# Nanobody design against the helical face of a HipA family toxin

A helical surface that mixes leucine, isoleucine and tryptophan with charged and amide side chains poses a double problem: a binder has to cover the nonpolar patches without leaving their polar neighbours unpaired. The surface here belonged to a type II toxin-antitoxin system HipA family toxin from Caudoviricetes, possibly a single domain of it. Binding was never measured, and every structure and outcome below came from structure prediction.

Target sequence: MLEHNWKYERYKDEYLGKSHKFLENELNYYTKKLDKLQHKLEINRKNMTYINKYFNRMSERKYLWKINAIEEILNEYNSKYKLGSVL

Starting nanobody: QVQLVESGGGLVQAGGSLRLSCAASGSNLRILIQGWYRQAPGKERELVAAIYIAGSTNYADSVKGRFTISRDNAKNTVYLQMNSLKPEDTAVYYCNFKIRVGGGGNVSIEDYWGKGTPVTVSS

Here is the predicted structure of the unmutated complex.
């Protein structure tokens, strides 16, 4: 639990200071990777070993953490632009 | 619990068009992926189109140039515009939403499916 929060925060730190365009590209990339991985897991669920399931779940979590970290940063960005552009 | 409601299916002649809609119930949904799948009798369900959180899309090769996925984030609604329909497009069409739950390192995904809307393309 604590290790998971620390790894999530490291991903968030990795993305801080990146451009809006870079973050959008990364978000698209990892969302597509996550979708592909979930489809692969569904098709092969009965044929996967315990070890393969373990590593695939680690990848799934990594992708989801990256996606969520990027979105948090983009949401802060969008709040800043909304205040500056309209109000 | 989130419920998905599809609409817009029906019977159409080859060459015609249909527009499918799928709306999710609930508020403040953190939608990650919205997709359309289809399943013809005796076949496995296949991806038709997906739209991702940042707006990129993915289409099955068989529908590229004919189908367009779009969304209205304010209404939690995804659309599939189906043009130049062929008899081979006859199937039950299902919408799928992947929604994030939880925050930070505890985030996970919940997977929701509609009941399906039949599309029949006659020659």
């Amino acid at each position: 639990m604590l290790e998971h929060n620390w790894k999530y925060e490291r991903y968030k730190d990795e993305y801080l200071g990146k451009s809006h365009k870079f973050l959008e590209n990364e978000l698209n990339y990892y969302t597509k990777k996550l979708d592909k991985l979930q489809h692969k897991l569904e098709i092969n669920r009965k044929n996967m070993t315990y070890i393969n399931k373990y590593f695939n779940r680690m990848s799934e979590r990594k992708y989801l953490w990256k996606i969520n970290a990027i979105e948090e940063i983009l949401n802060e960005y969008n709040s800043k632009y909304k205040l500056g552009s309209v109000l | 619990q989130v419920q998905l409601v599809e609409s817009g299916g029906g019977l159409v002649q080859a060459g015609g068009s249909l527009r499918l809609s799928c709306a999710a119930s609930g508020s403040n949904l953190r939608i990650l992926i919205q997709g359309w799948y289809r399943q013809a009798p005796g076949k496995e369900r296949e991806l038709v189109a997906a739209i991702y959180i940042a707006g990129s899309t993915n289409y099955a090769d068989s529908v590229k140039g004919r189908f367009t996925i779009s969304r209205d984030n304010a209404k939690n609604t995804v659309y599939l515009q189906m043009n130049s329909l062929k008899p081979e497009d006859t199937a039950v069409y299902y919408c799928n939403f992947k929604i994030r739950v939880g925050g930070g390192g505890n985030v996970s995904i919940e997977d929701y499916w509609g009941k399906g809307t039949p599309v029949t393309v006659s020659s």

Residues were numbered sequentially along each chain, without an antibody numbering scheme. Each variant was built on and compared with the parent, meaning the best design up to that point.

## CDR3 and the face around target Trp65

The variant p.Arg30Lys/p.Gly105Leu underperformed in silico, and the starting design remained the parent. In the parent, CDR1 Arg30 hydrogen-bonded to target Asn68, and the backbone of CDR3 Gly105 to target Trp65. The variant could not be placed reliably, so it was unclear whether lysine's shorter reach or leucine's bulk was responsible.

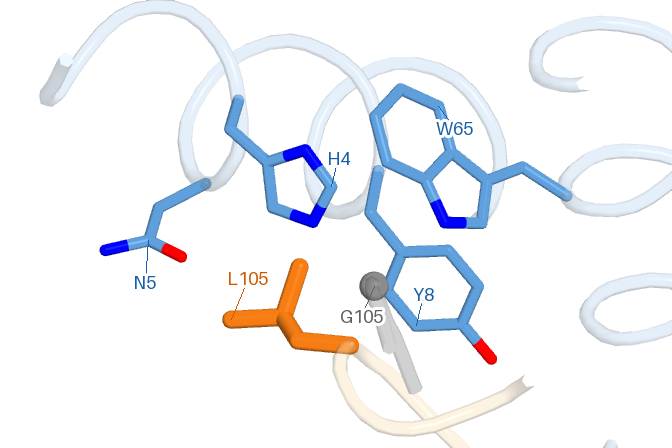
The p.Gly105Leu site near target His4, Asn5, Tyr8 and Trp65, with the old residue in gray, the new in orange and the target in blue. In every panel, a dashed line is a polar contact in that particular model; the text goes by what most predictions agree on, which may be fewer bonds.

With p.Asn106Ile/p.Val107Ser, the modelled interface deteriorated, and the parent was kept. In CDR3, Asn106 had only grazed target Met1, whereas Val107 had rested against target Leu64 and Asn68. Again no dependable pose emerged. Trading valine for a small polar residue may have cost useful nonpolar contact.

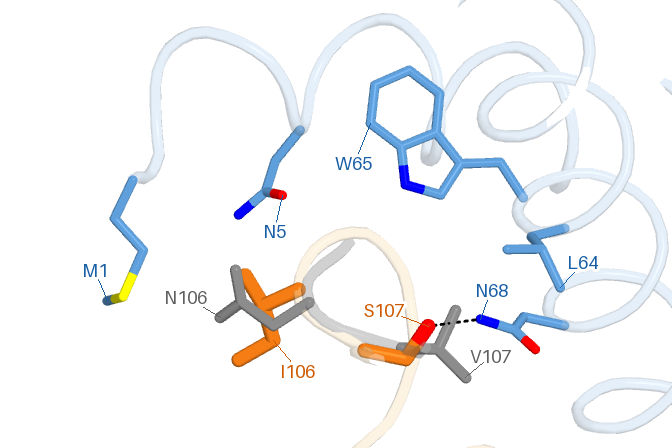
The p.Asn106Ile/p.Val107Ser sites with target Met1, Asn5, Leu64, Trp65 and Asn68.

The pair p.Ser56Gly/p.Gly105Ala outperformed the starting design in silico and became the parent. CDR2 Ser56 had hydrogen-bonded to target Asn28, and glycine did so through its backbone. Ala105 kept the backbone bond to target Trp65 and added packing against target His4, Tyr8 and Trp65. A methyl group evidently fitted among these rings, although either replacement could have supplied the gain.

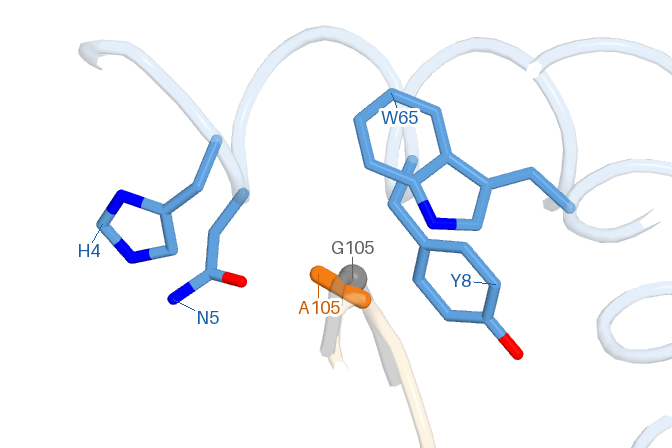
The p.Gly105Ala site with target His4, Asn5, Tyr8 and Trp65.

The modelled interface held level under p.Leu29Val/p.Ile109Thr, which was not adopted. Neither residue at CDR1 position 29 engaged the target steadily. CDR3 Ile109 had packed against target Leu34 and Leu64; threonine kept the latter contact and hydrogen-bonded to target Gln38. Binder Lys98 also bonded to that glutamine, while binder Tyr52 stopped packing on target Asp35. The polar gains may have offset the lost packing.

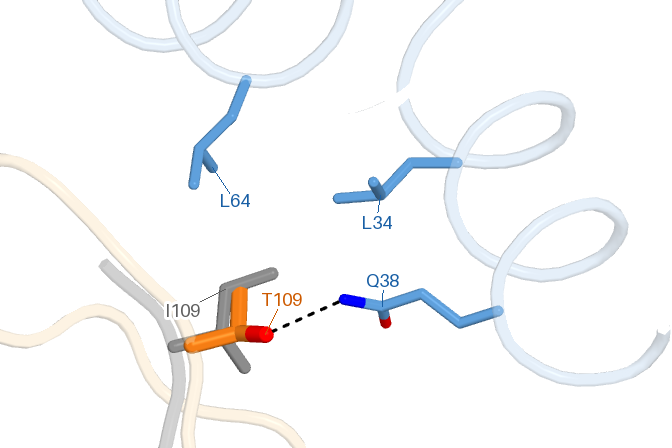
The p.Ile109Thr site with target Leu34, Gln38 and Leu64.

The variant p.Leu29Phe/p.Asn58Glu/p.Ala105Gly underperformed in silico and was set aside. Binder position 29 still lacked steady contact. CDR2 Glu58 formed a salt bridge with target Lys32, which asparagine had merely brushed. Gly105 kept its backbone bond but gave up alanine's packing, and binder Val107 lost a backbone bond to target Arg61. In this combination, the CDR3 losses may have outweighed the new charge pair.

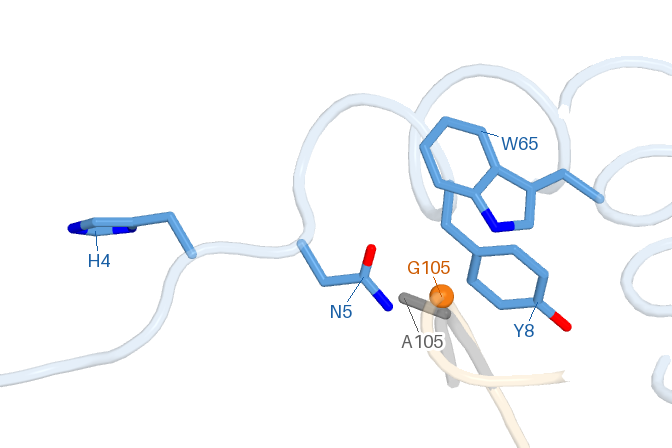
The p.Ala105Gly site with target His4, Asn5, Tyr8 and Trp65.

With p.Arg100Leu/p.Ala105Gly/p.Asn106Asp, the modelled interface improved, and all three CDR3 replacements passed into the parent. Arg100 had packed on target Leu64, hydrogen-bonded to target Asn68 and paired with target Glu71. Leucine only skimmed target Leu64, Ile67 and Asn68. Gly105 again shed alanine's packing, and position 106 had no steady partner before or after. These contacts did not explain the gain, but they showed that the methyl group at 105 was dispensable here.

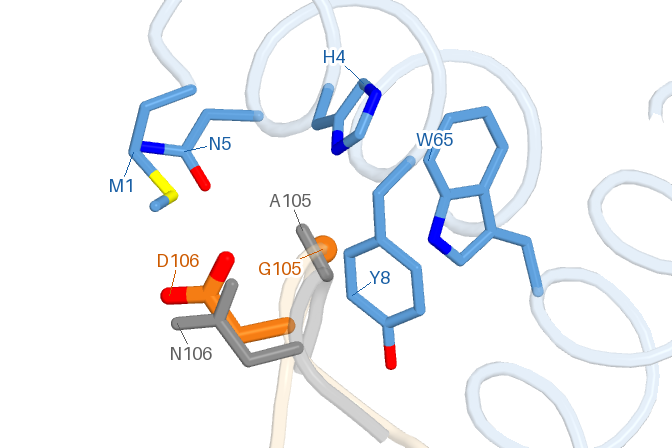
The p.Ala105Gly/p.Asn106Asp sites with target Met1, His4, Asn5, Tyr8 and Trp65.

## CDR2 and the contacts spanning both helices

The variant p.Ala50Met/p.Val107Gly underperformed by a wide margin in silico and was dropped. CDR2 Ala50 had lain at the fringe of target Asp35. Binder Val107 had packed on target Leu64 and Asn68, with a backbone bond to target Arg61. No trustworthy pose remained. As with serine, removing valine's branched side chain was a plausible cause, though crowding by methionine could not be excluded.

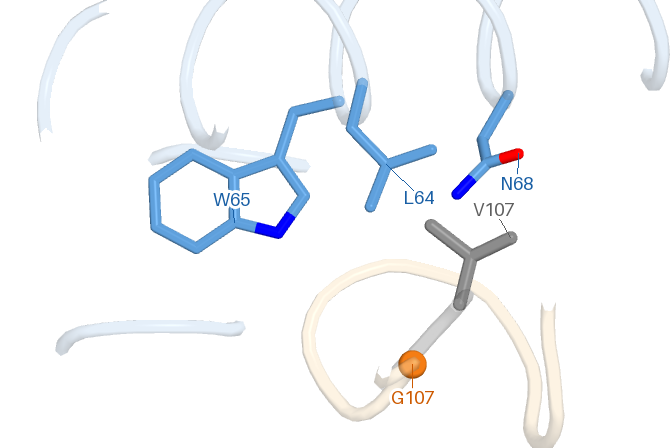
The p.Val107Gly site with target Leu64, Trp65 and Asn68.

Under p.Arg30Gln/p.Ile33Leu/p.Tyr52Ile, the modelled interface deteriorated sharply, so the parent stayed. Binder Arg30 had bonded to target Asn68 and formed a salt bridge with target Glu71; neutral glutamine offered only a hydrogen bond to the latter. CDR1 Leu33 preserved the packing on target Thr31 and Asp35.

CDR2 Ile52 packed on target Asn28, Thr31 and Lys32 but lacked tyrosine's hydroxyl bond to target Asp35, and binder Ala54 lost its backbone bond to target Asn28. New hydrogen bonds from binder Tyr37, Lys98 and Gly105 apparently did not compensate.

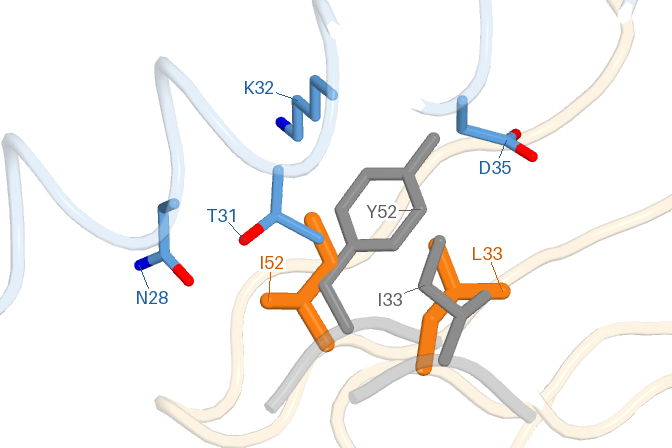
The p.Ile33Leu/p.Tyr52Ile sites with target Asn28, Thr31, Lys32 and Asp35.

The combination p.Asn58Glu/p.Gly103Pro/p.Ile109Leu outperformed the parent in silico and replaced it. Binder Glu58 packed and paired with target Lys32, where asparagine had made no steady contact. CDR3 Pro103, like glycine, stayed marginal to target Asn68 and Glu72, and Leu109 met target Leu34 and Leu64 more loosely than isoleucine had.

Binder Leu100 now packed on target Ile67, and binder Gly104 gained a backbone bond to target Asn68. Proline may have steadied the loop. The salt bridge may also have helped, although it had already appeared in a variant that underperformed.

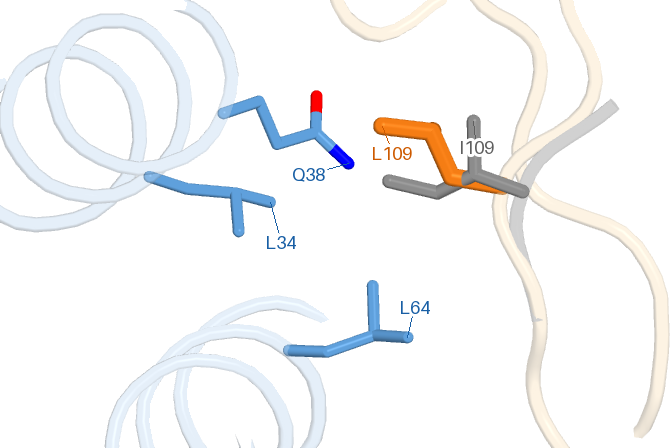
The p.Ile109Leu site with target Leu34, Gln38 and Leu64.

## Loop positions around the rim

The variant p.Asn28Thr/p.Thr57Lys/p.Asp111Ser matched the parent in silico and was not retained. These binder positions, in CDR1, CDR2 and CDR3 respectively, had no steady target contact before or after, which probably explained why the added positive charge made little difference.

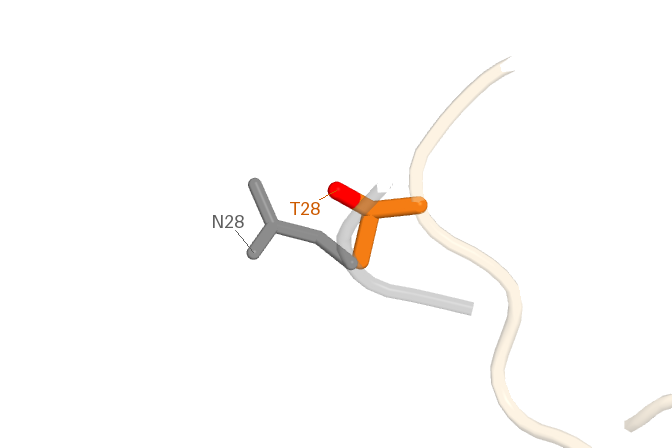
The binder's p.Asn28Thr site, with no target residue near enough to draw.

For p.Asn28Thr/p.Leu29Phe/p.Asp111Ser, the modelled interface was essentially unchanged, and the parent stood. None of these binder residues engaged the target in either form, so even the aromatic ring at 29 found no steady partner.

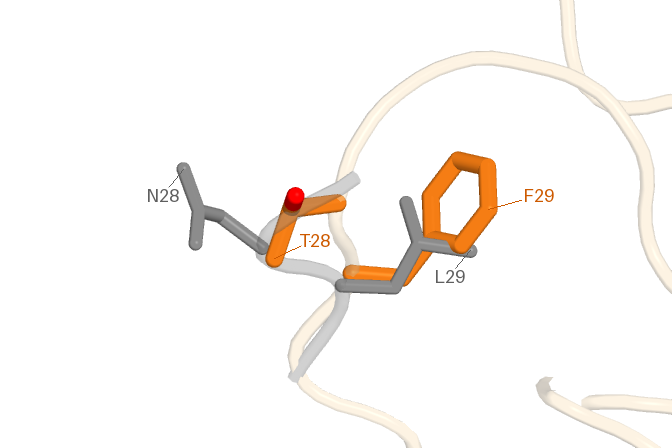
The binder's p.Asn28Thr/p.Leu29Phe sites, with no target residue in range.

The variant p.Asn28Thr/p.Thr57Lys/p.Ser108Arg also performed on a par with the parent in silico and was left behind. Binder positions 28 and 57 stayed out of contact. CDR3 Arg108, despite its length and charge, only brushed target Leu64, as serine had.

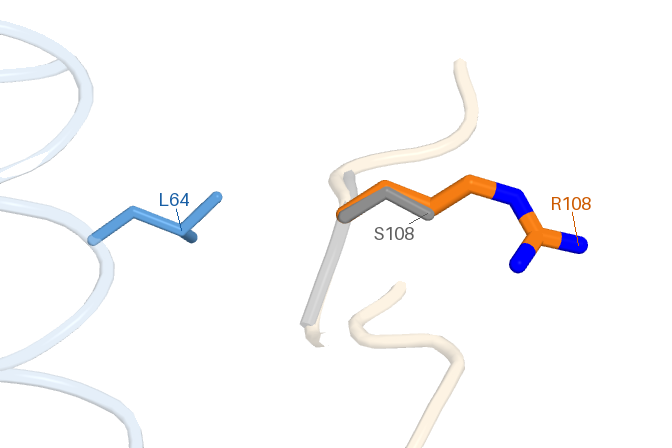
The p.Ser108Arg site beside target Leu64.

## The CDR3 tip and the CDR2 turn

With p.Glu58Met/p.Lys98His/p.Gly105Asp, the modelled interface deteriorated markedly, and the parent was kept. Binder Met58 lost the packing and salt bridge with target Lys32. CDR3 His98 packed and hydrogen-bonded with target Gln38, which lysine had hardly reached. Binder Asp105 kept the backbone bond, added a bond to target His4 and packed against target His4, Tyr8 and Trp65.

Meanwhile, binder Ala54 shifted from target Glu24 and Leu27 toward target Asn28, and binder Leu100 left target Ile67. These losses, the missing charge pair and the cost of desolvating a carboxylate may have outweighed the new contacts.

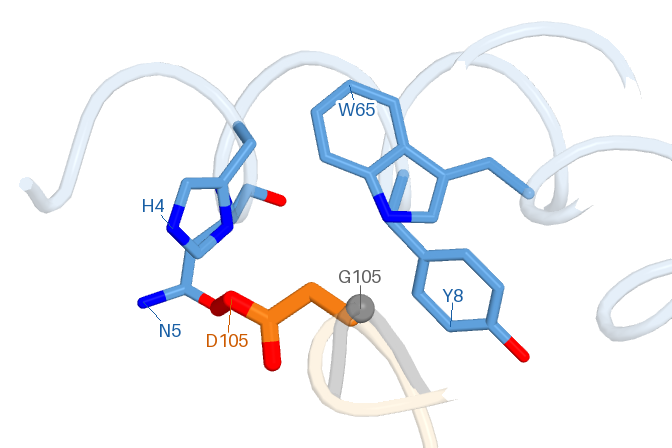
The p.Gly105Asp site with target His4, Asn5, Tyr8 and Trp65.

The variant p.Gly56Ile/p.Gly104Asp/p.Val107Ile underperformed severely in silico and was discarded. Binder Ile56 packed on target Asn28 in place of glycine's backbone bond, while binder Ile107 kept valine's partners. Binder Gly104 had made backbone bonds to target Asn68 and Glu72; aspartate bonded to the asparagine but brought negative charge close to the glutamate.

Binder Gly105 also lost its bond to target Trp65, and binder Ala54 and Glu58 lost packing. Charge repulsion and crowding at the former glycines were plausible causes.

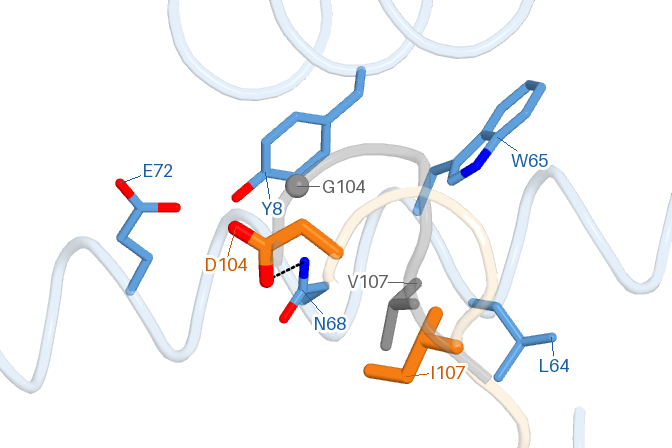
The p.Gly104Asp/p.Val107Ile sites with target Tyr8, Leu64, Trp65, Asn68 and Glu72.

## The periphery and the footprint along both helices

The pair p.Asn28Thr/p.Asp111Ser left the modelled interface about where it was, and the parent did not change. Once more, neither binder position made steady contact with either side chain.

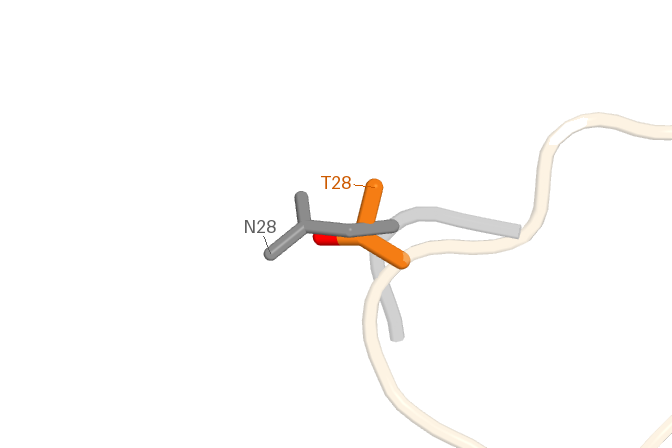
The binder's p.Asn28Thr site, with no target residue close enough to show.

Under p.Gly56Ser/p.Pro103Ser/p.Leu109Ile, the modelled interface deteriorated greatly, and the variant was rejected. The nanobody shifted on the target. Binder Ser56 bonded to target Asp35, whereas glycine had bonded to target Asn28. Binder Ser103 only grazed target Asn68, and binder Ile109 packed on target Glu60 and Leu64.

Binder Leu32 moved from target Thr31 and Ile67 to target Leu64, while binder Ile33 left target Thr31 and joined binder Tyr52 against target Gln38. Ser56 and Ile109 had both been accommodated in the starting design, so the slip probably depended on the combination.

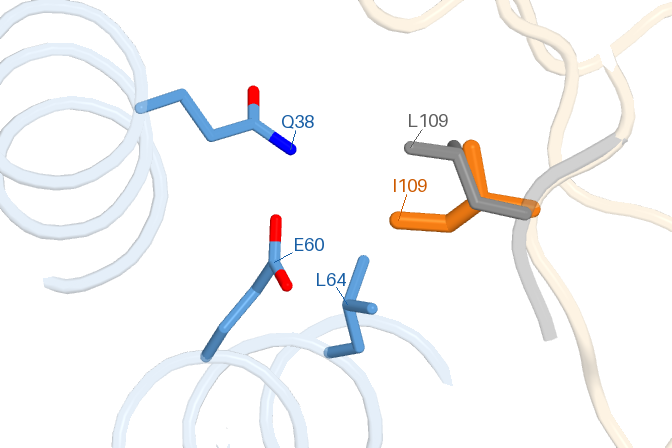
The p.Leu109Ile site with target Gln38, Glu60 and Leu64, the old binder superposed on the new pose.

## The resulting interface

The best design carried p.Ser56Gly/p.Asn58Glu/p.Arg100Leu/p.Gly103Pro/p.Asn106Asp/p.Ile109Leu. It far outperformed the starting nanobody in silico, although its interface was predicted with only moderate confidence.

Final nanobody: QVQLVESGGGLVQAGGSLRLSCAASGSNLRILIQGWYRQAPGKERELVAAIYIAGGTEYADSVKGRFTISRDNAKNTVYLQMNSLKPEDTAVYYCNFKILVGPGGDVSLEDYWGKGTPVTVSS

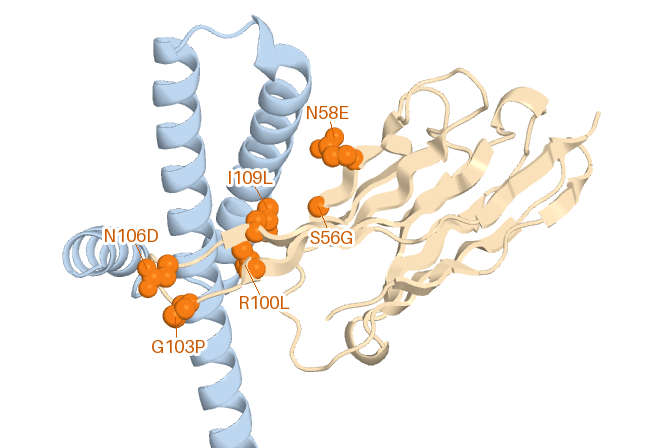
The final complex, with the target in pale blue, the binder in pale orange and side chains that differ from the start as orange spheres.

Since replacements were always made in groups, the preferences at single positions remained inferences. The predictions favored nonpolar side chains across the middle of the site: binder Leu32 and Ile33 on target Thr31, binder Ile53 and Ala54 on target Leu27, binder Leu32 and Leu100 on target Ile67, and binder Val107 on target Leu64. Binder Tyr52 laid an aromatic ring against target Thr31 and Lys32.

Around this packing they favored complementary charges, with binder Arg30 facing target Glu71 and binder Glu58 facing target Lys32. They also favored small residues where the backbone did the bonding: binder Ala54 and Gly56 to target Asn28, binder Gly104 to target Asn68 and Glu72, and glycine or alanine at binder position 105 to target Trp65.

Binder positions 28, 29, 57, 108 and 111 appeared to offer little. The changes to avoid, as far as the predictions went, were shrinking binder Val107, neutralizing either charge pair, putting bulk at binder positions 56 or 105, and placing an acid at binder positions 104 or 105.